# Designing a minibinder against bacterial ribosomal protein bL12

Target, large ribosomal subunit protein bL12: MADTKAKKEESSKEEKTKKLSKNIQTLVDAVKKLSLMEVAELVKALEKEFGVSAAAPVMAAATATAGNAAPAEEQSEFDVILKDAGSNKIGAIKAVRVLKPDLGLSDAKKFVESTPQTVLESAGKDAANEAKKALEEAGCVVELK

Starting binder, 68 residues: NNGLSPRELFVLVAKVTLETTNNYYRRAQRRVVRAAMAGDMRMYRKYKRDLAILKRLRRRLRAMLAAQ

Structure prediction before any mutation:
Amino acid sequence: MADTKAKKEESSKEEKTKKLSKNIQTLVDAVKKLSLMEVAELVKALEKEFGVSAAAPVMAAATATAGNAAPAEEQSEFDVILKDAGSNKIGAIKAVRVLKPDLGLSDAKKFVESTPQTVLESAGKDAANEAKKALEEAGCVVELK
Amino acid sequence: NNGLSPRELFVLVAKVTLETTNNYYRRAQRRVVRAAMAGDMRMYRKYKRDLAILKRLRRRLRAMLAAQ
């Protein structure tokens, strides 16, 4: 039996719950199917049409107010922070080098000696848990934020 | 369009583009970690490059949406 899960998702038109016309819904679906290169081009095009706003100060104030009023959203991205290397510094250095193979030995040593350090930034739940597990197996104290 | 102003349409497109970018970002992040743990430096550097591009796209999209 062919499992048509991609097809099963789509025909459910929730016409009463949506305000979008068919043309707009088609556009939304098309954007979701873009390749990475096409997404990059779309971002550039959107920025050209609207890209003059240096809204960082306004964004921080307005977003903070809206964020305070909004309920907590389920967190899907975490910073993986090495809080302490533990008593096994050599093991911690090895674990850090596994996760950050661009680090040379001396850089990894400096990394674990200057805790707290961010190992991964804005990592998805799966990636964050894998990194946390690897560091904890080496005896490190790790925090997900 | 029925009930969507040009501004509302721009916001909708930007939000969908951000969602798409976030999906790519999570995939790339997972692949970076897996390549690193497997010792696959070639794929690690490839996915790390993709990740850097995606971080920049996310930042630009978030800035555009916040200006609304």
């Amino acid at each position: 039996m062919a499992d048509t899960k991609a097809k099963k998702e789509e025909s459910s038109k929730e016409e009463k719950t949506k305000k979008l016309s068919k043309n707009i819904q088609t556009l939304v679906d098309a954007v979701k199917k873009l390749s990475l290169m096409e997404v990059a081009e779309l971002v550039k095009a959107l920025e050209k049409e609207f890209g003059v706003s240096a809204a960082a100060p306004v964004m921080a104030a307005a977003t903070a107010t809206a964020g305070n009023a909004a309920p907590a959203e389920e967190q899907s991205e975490f910073d993986v922070i090495l809080k302490d290397a533990g008593s096994n510094k050599i093991g911690a250095i090895k674990a850090v080098r596994v996760l950050k193979p661009d680090l040379g030995l001396s850089d990894a040593k400096k990394f674990v000696e200057s805790t707290p350090q961010t190992v991964l930034e804005s990592a998805g739940k799966d990636a964050a848990n894998e990194a946390k597990k690897a560091l904890e197996e080496a005896g490190c104290v790790v925090e997900l934020k | 369009n029925n009930g969507l102003s040009p501004r509302e349409l721009f916001v909708l497109v930007a939000k969908v583009t951000l969602e798409t970018t976030n999906n790519y970002y999570r995939r790339a992040q997972r692949r970076v970690v897996r390549a690193a743990m497997a010792g696959d430096m070639r794929m690690y550097r490839k996915y790390k490059r993709d990740l850097a591009i995606l971080k920049r796209l996310r930042r630009r999209l978030r800035a555009m949406l916040a200006a609304q």

The binder's two helices meet a largely hydrophobic helical surface of the target, including V28, V31, L36, V43, L46 and F50. A second target patch combines L99, P101 and L120 with the acidic E77, D102, E121 and E130.

The structures are computed rather than measured, so every effect on binding is a prediction. All mutations are in the binder. Each variant is made from the running best, initially the starting binder, and its mutations carry forward only if it does better.

## M37R+M41R+A52R+L57V

Up, down, or flat: binding after these mutations?

Prediction: Down. M37 and M41 pack against target L99 and P101, and the arginines hold neither contact, suggesting that charge suits this nonpolar patch poorly. V57 keeps the leucine's contacts with target A40 and V43, while position 52 still has no stable partner.

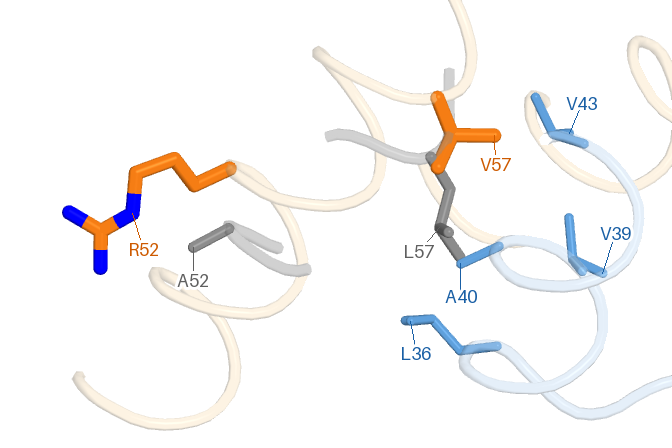
L57V and A52R with target L36, V39, A40 and V43; in close-ups, old side chains are gray, new ones orange and target residues blue. Here and below, any dashes link polar atoms that lie close in one sampled model; some don't hold up in repeat predictions, and the text doesn't count them.

## L54Y+R58P+R60I+L61R

Could this set weaken the interaction with the target?

Prediction: Yes, it likely weakens it greatly. No reliable bound arrangement emerges. The original leucines cover target L36 and V43, and the arginines pair with target E77 and E47. Removing both charges, adding one at a hydrophobic contact and putting proline in a helix could all contribute.

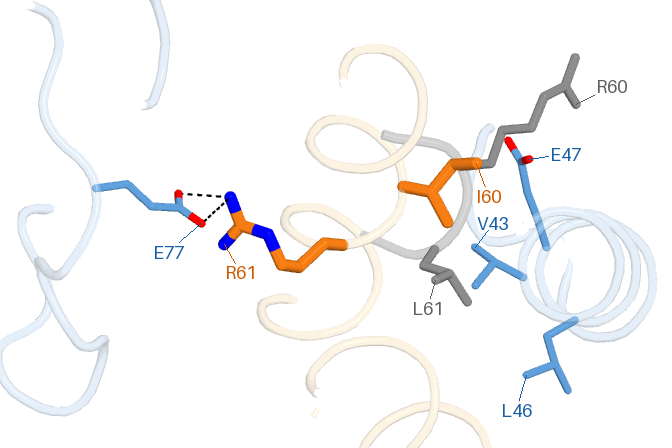
R60I and L61R with target V43, L46, E47 and E77.

## Q29E+M41N

Does this pair compromise recognition of the target?

Prediction: Yes, recognition is compromised. Position 29 moves its backbone hydrogen bond from target E121 to G124. N41 still meets target P101, but binder Y44 loses target D102. Negative charge may be unwelcome in this acidic neighborhood, though the polar N41 could also be responsible.

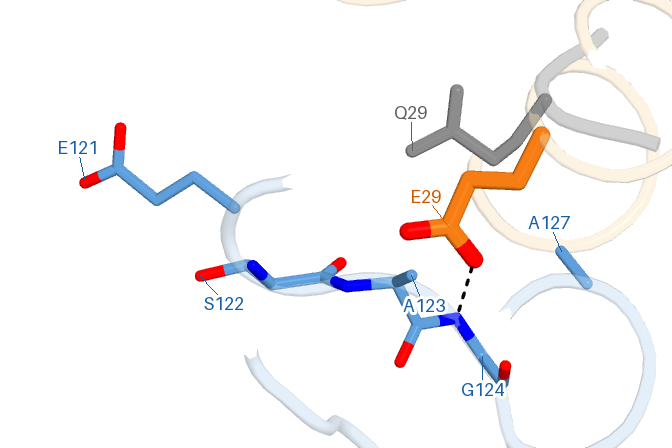
Q29E with target E121, S122, A123, G124 and A127.

## E19S+Y24N+L57D

Do these mutations undermine what the running best already does well?

Prediction: Yes, they undermine it. The binder shifts, and S19 grazes target V52 and A54 instead of K32. N24 loses the tyrosine's hold on target L34 and S35, and D57 abandons target A40 and V43, a surface presumably ill suited to charge. Packing on target L42 and F50 also disappears.

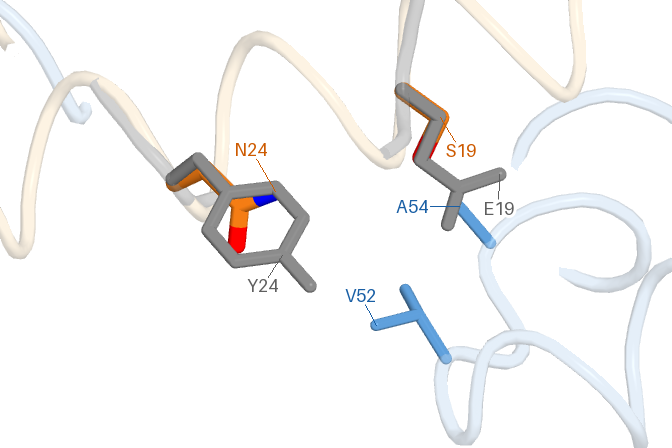
Y24N and E19S with target V52 and A54, the old binder overlaid on the new pose.

## L4M+V33F+L54M

After these mutations, how well does this binder bind?

Prediction: Probably less well than before. M4 moves from target I24 to L20, and M54 stays on target L36. The bulkier F33 leaves target L120 for L99 and E130, perhaps fitting less neatly than valine.

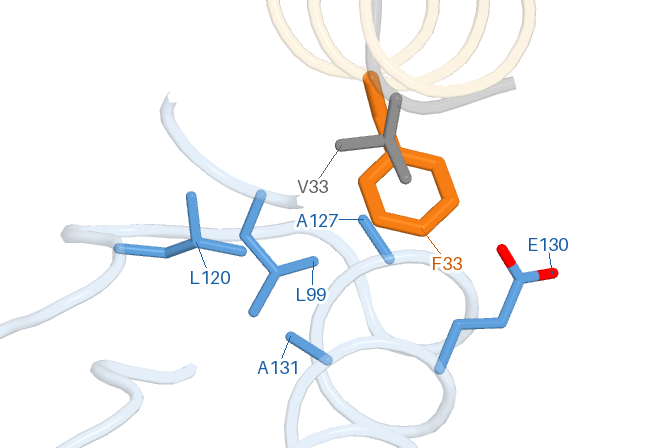
V33F with target L99, L120, A127, E130 and A131.

## V16W+A36W+M41H

Does binding go up, go down, or stay flat with this set?

Prediction: Sharply down. The binder has no dependable placement. Originally, V16 sits against target V28, V31 and K32, A36 against L99 and P101, and M41 against P101. Tryptophans may be too large where such small side chains fit.

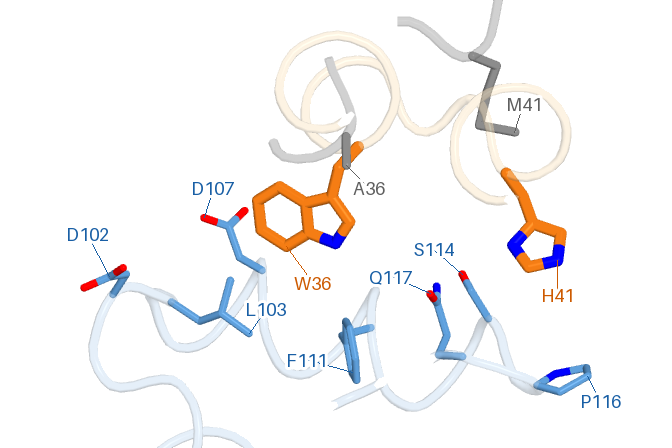
A36W and M41H with target D102, L103, D107, F111, S114, P116 and Q117.

## A36V+M37Y+M41K

Could these mutations weaken the interaction?

Prediction: Yes, they likely do. V36 keeps target L99 but exchanges P101 for V98, while K41 retains P101. Y37 loses target L99 and only brushes E130, a loss that may outweigh new polar contacts elsewhere.

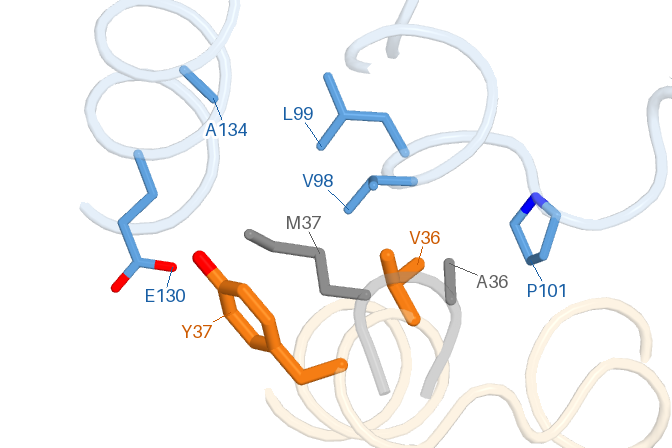
A36V and M37Y with target V98, L99, P101, E130 and A134.

## A14L+Y25R+R26Y+R45H

Does this set compromise recognition of the target?

Prediction: No, recognition improves. L14 packs against target L46, which alanine scarcely reaches. R25 replaces a hydrogen bond to target E121's backbone with one to S122's, and forms a salt bridge with E77. Position 26, previously unengaged, hydrogen-bonds to target S76 and E77, while position 45 remains peripheral. Fuller packing and complementary charge may both help. This variant becomes the running best.

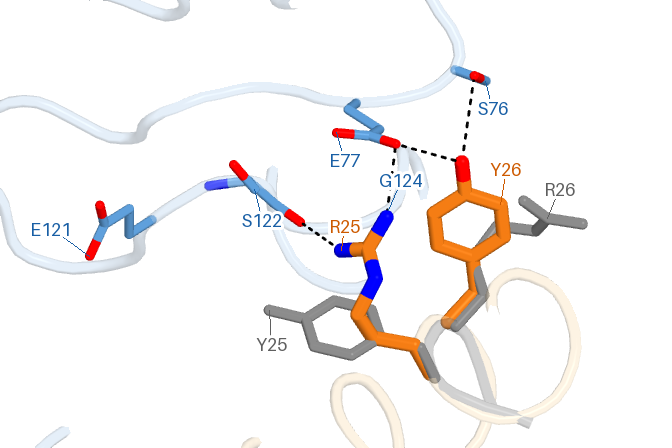
R26Y and Y25R with target S76, E77, E121, S122 and G124.

## L12M+T20I+K48Y

Do these mutations undermine the strengths of the running best?

Prediction: Yes, severely. M12 leaves target V28 for I24, and Y48 loses the lysine's salt bridge to target D102. I20 adds target V31 to its K32 contact but gives up threonine's hydroxyl. The contacts do not single out a cause.

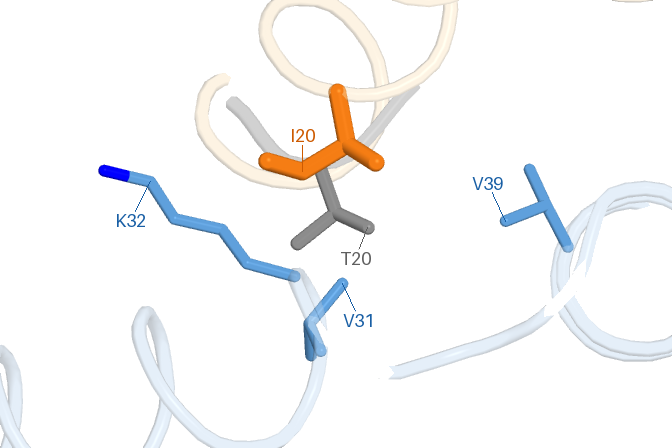
T20I with target V31, K32 and V39.

## V16F+Y26E+D50H+L61M

How well does the binder bind after these mutations?

Prediction: Probably far less well. F16 keeps only V28 of valine's target partners, and binder L12, L14 and M64 lose hydrophobic contacts. E26 loses its bonds to target S76 and E77, plausibly repelled by the latter. H50 gains target L36, and M61 retains target V43.

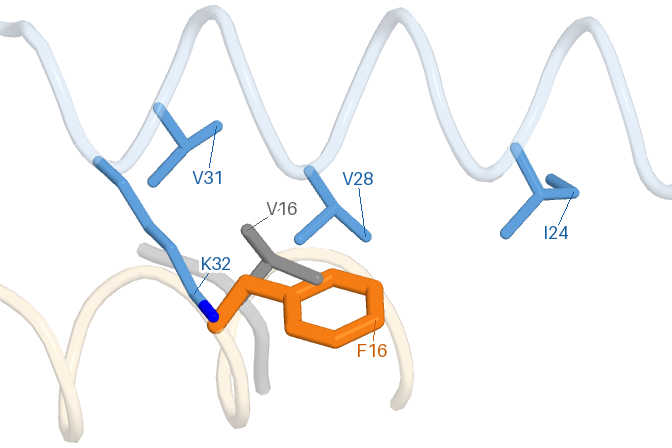
V16F with target I24, V28, V31 and K32.

## Y24L+K48A

Up, down, or flat: binding after this pair?

Prediction: Up. L24 gives up tyrosine's hydrogen bond to target L34 and rests lightly on L34, S35, L36 and V39. Binder T20 gains a hydrogen bond to target V31's backbone, perhaps because the smaller neighbor lets it settle. A48 drops the salt bridge to target D102, which thus appears dispensable. Both mutations join the running best.

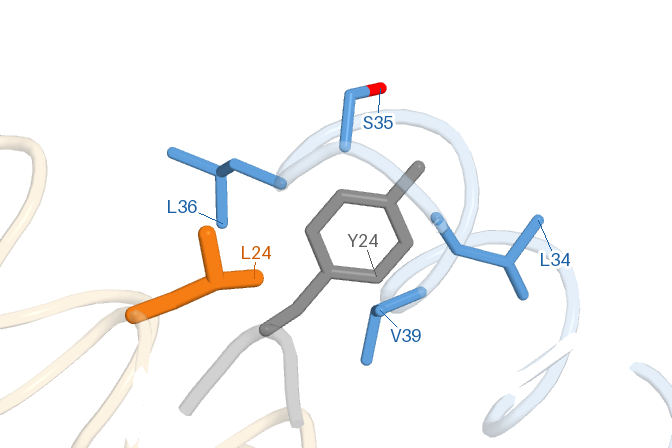
Y24L with target L34, S35, L36 and V39.

## A36G+L54Q

Could this pair weaken the interaction with the target?

Prediction: Yes, probably by a wide margin. G36 only skims target P101, where alanine packs, and binder V33 and M37 lose target L120 and L99. Glycine may loosen the helix. Q54 still meets target L36, but offers it a polar amide.

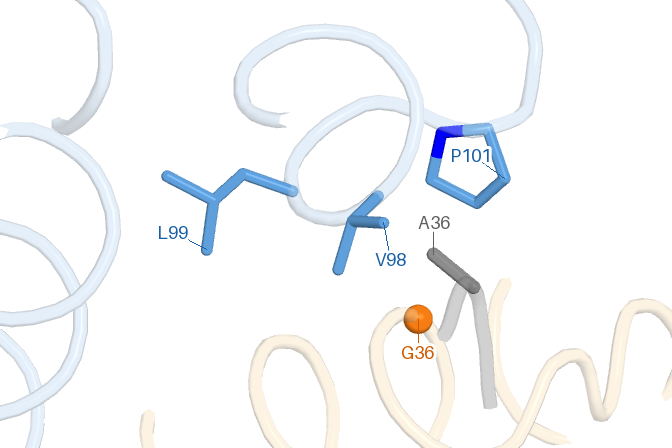
A36G with target V98, L99 and P101.

## T20W+L24S

Do these mutations compromise recognition?

Prediction: Yes, badly. W20 spreads across target K32, S35, L36 and V39, moving its backbone hydrogen bond from V31 to K32. S24 loses leucine's light contacts, and binder L9, L12 and V16 lose packing. The large ring may displace the helix.

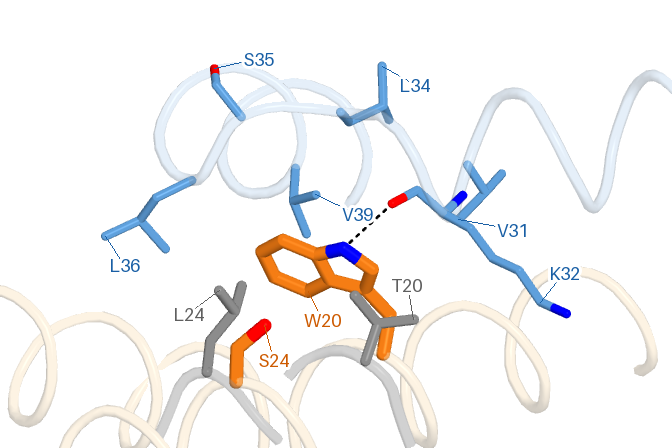
T20W and L24S with target V31, K32, L34, S35, L36 and V39.

## F10Y+Y26E

Does this pair undermine what the running best does well?

Prediction: Yes, substantially. Y10 preserves phenylalanine's contacts with target L46 and F50, though it brings a hydroxyl to a nonpolar surface. E26 keeps target G124 but again loses E77, consistent with repulsion between like charges.

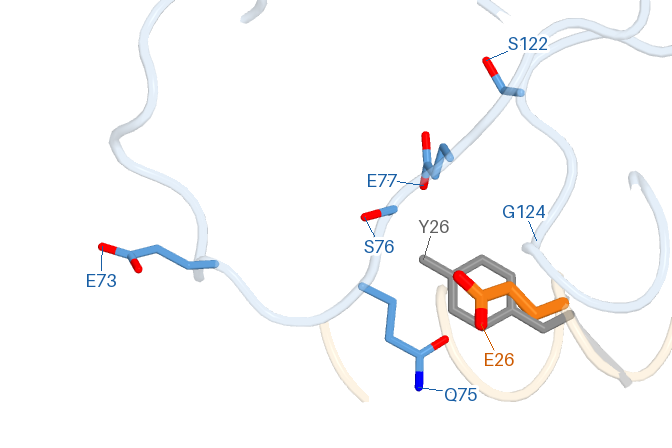
Y26E with target E73, Q75, S76, E77, S122 and G124.

## L18N+L24F+A66I

After these mutations, how well does this binder bind?

Prediction: Probably much less well. F24 packs more firmly than leucine on target L34, S35 and V39, but binder T20 loses its hydrogen bond to target V31, possibly through crowding. Position 18 stays unengaged, and I66 meets target T65, where alanine grazes A64.

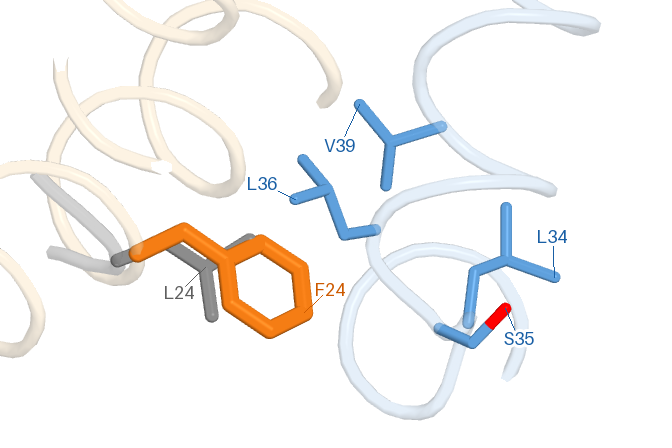
L24F with target L34, S35, L36 and V39.

## N2H+Y26R+M37I

Is binding up, down, or flat with this set?

Prediction: Up. Restoring arginine at 26 turns a hydrogen bond with target E77 into a salt bridge and preserves packing on G124. I37 keeps target L99 but releases V98, and position 2 has no lasting contact either way. Charge pairing is a plausible explanation, though it is not tested alone. This variant becomes the running best.

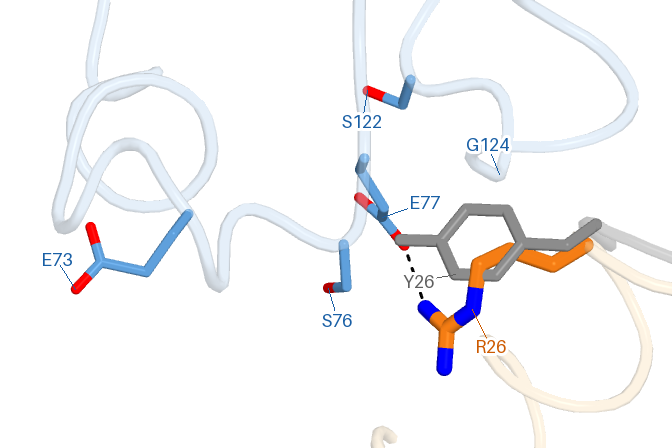
Y26R with target E73, S76, E77, S122 and G124.

## R26N+M64L

Could these mutations weaken the interaction?

Prediction: Yes, they likely weaken it considerably. The short, neutral N26 loses the salt bridge to target E77 and hardly reaches G124. L64 keeps methionine's contacts with target L46, E47 and F50, so position 26 is the likelier cause.

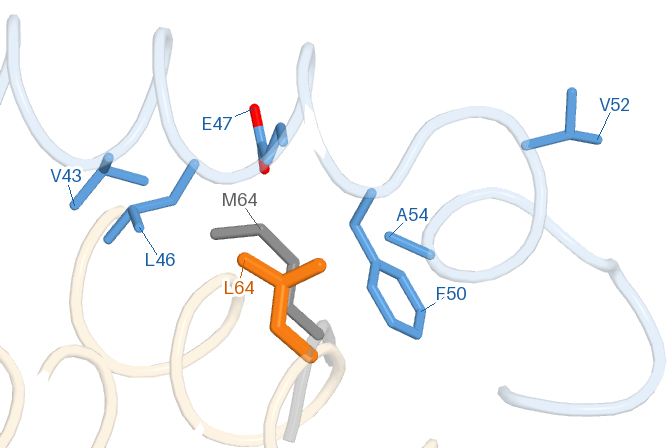
M64L with target V43, L46, E47, F50, V52 and A54.

## V16I+R58Y

Does this pair compromise recognition of the target?

Prediction: Yes, severely. I16 keeps target V28 and V31 but loses K32, and binder L12 comes off V28. Even one extra carbon may crowd this spot. Y58 also forfeits arginine's salt bridge to target E121, so either mutation could matter.

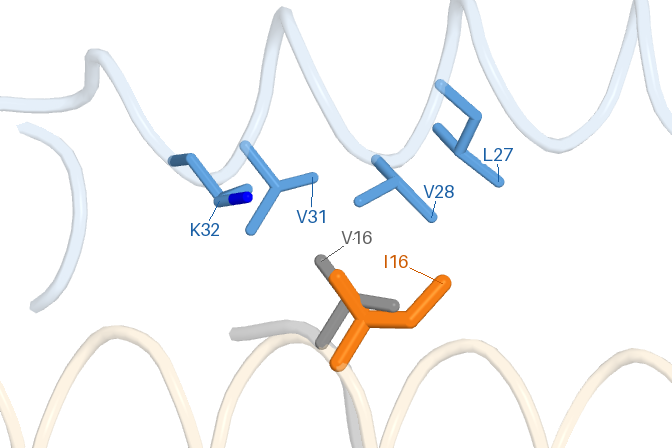
V16I with target L27, V28, V31 and K32.

## The overall best design

Final binder: NHGLSPRELFVLVLKVTLETTNNLRRRAQRRVVRAAIAGDMRMYHKYARDLAILKRLRRRLRAMLAAQ

It carries N2H+A14L+Y24L+Y25R+M37I+R45H+K48A, with position 26 back to arginine. It is predicted to bind far better than the starting binder, through a confidently modeled interface.

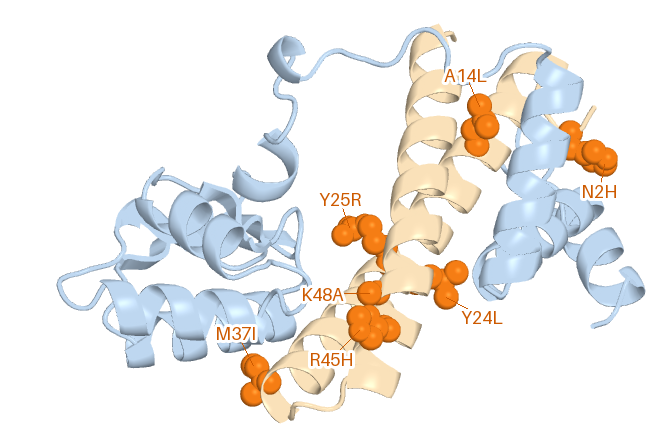
The final complex, with the target pale blue, the binder pale orange and side chains that differ from the start as orange spheres.

## What this target wants from a binder

No mutation is tested alone, so these preferences are inferences. On the target's helical surface, the predictions favor hydrophobic binder residues: F10, V13, L14 and M64 on target L46, L12 and V16 on V28, L54 on L36, and L57 and L61 on V43. They favor modest size at V16, T20 and L24, with T20 hydrogen-bonding to the target backbone.

At the second patch, they favor compact nonpolar V33, A36 and I37 against target L120 and L99, with M41 on P101. Arginines suit the target's acids: binder R25 and R26 pair with E77, R34 with E130, R58 with E121 and R60 with E47.

The predictions argue against larger side chains at binder positions 16, 20 and 36, glutamate at 26 or 29, charges at hydrophobic contacts, and proline or glycine within the helices.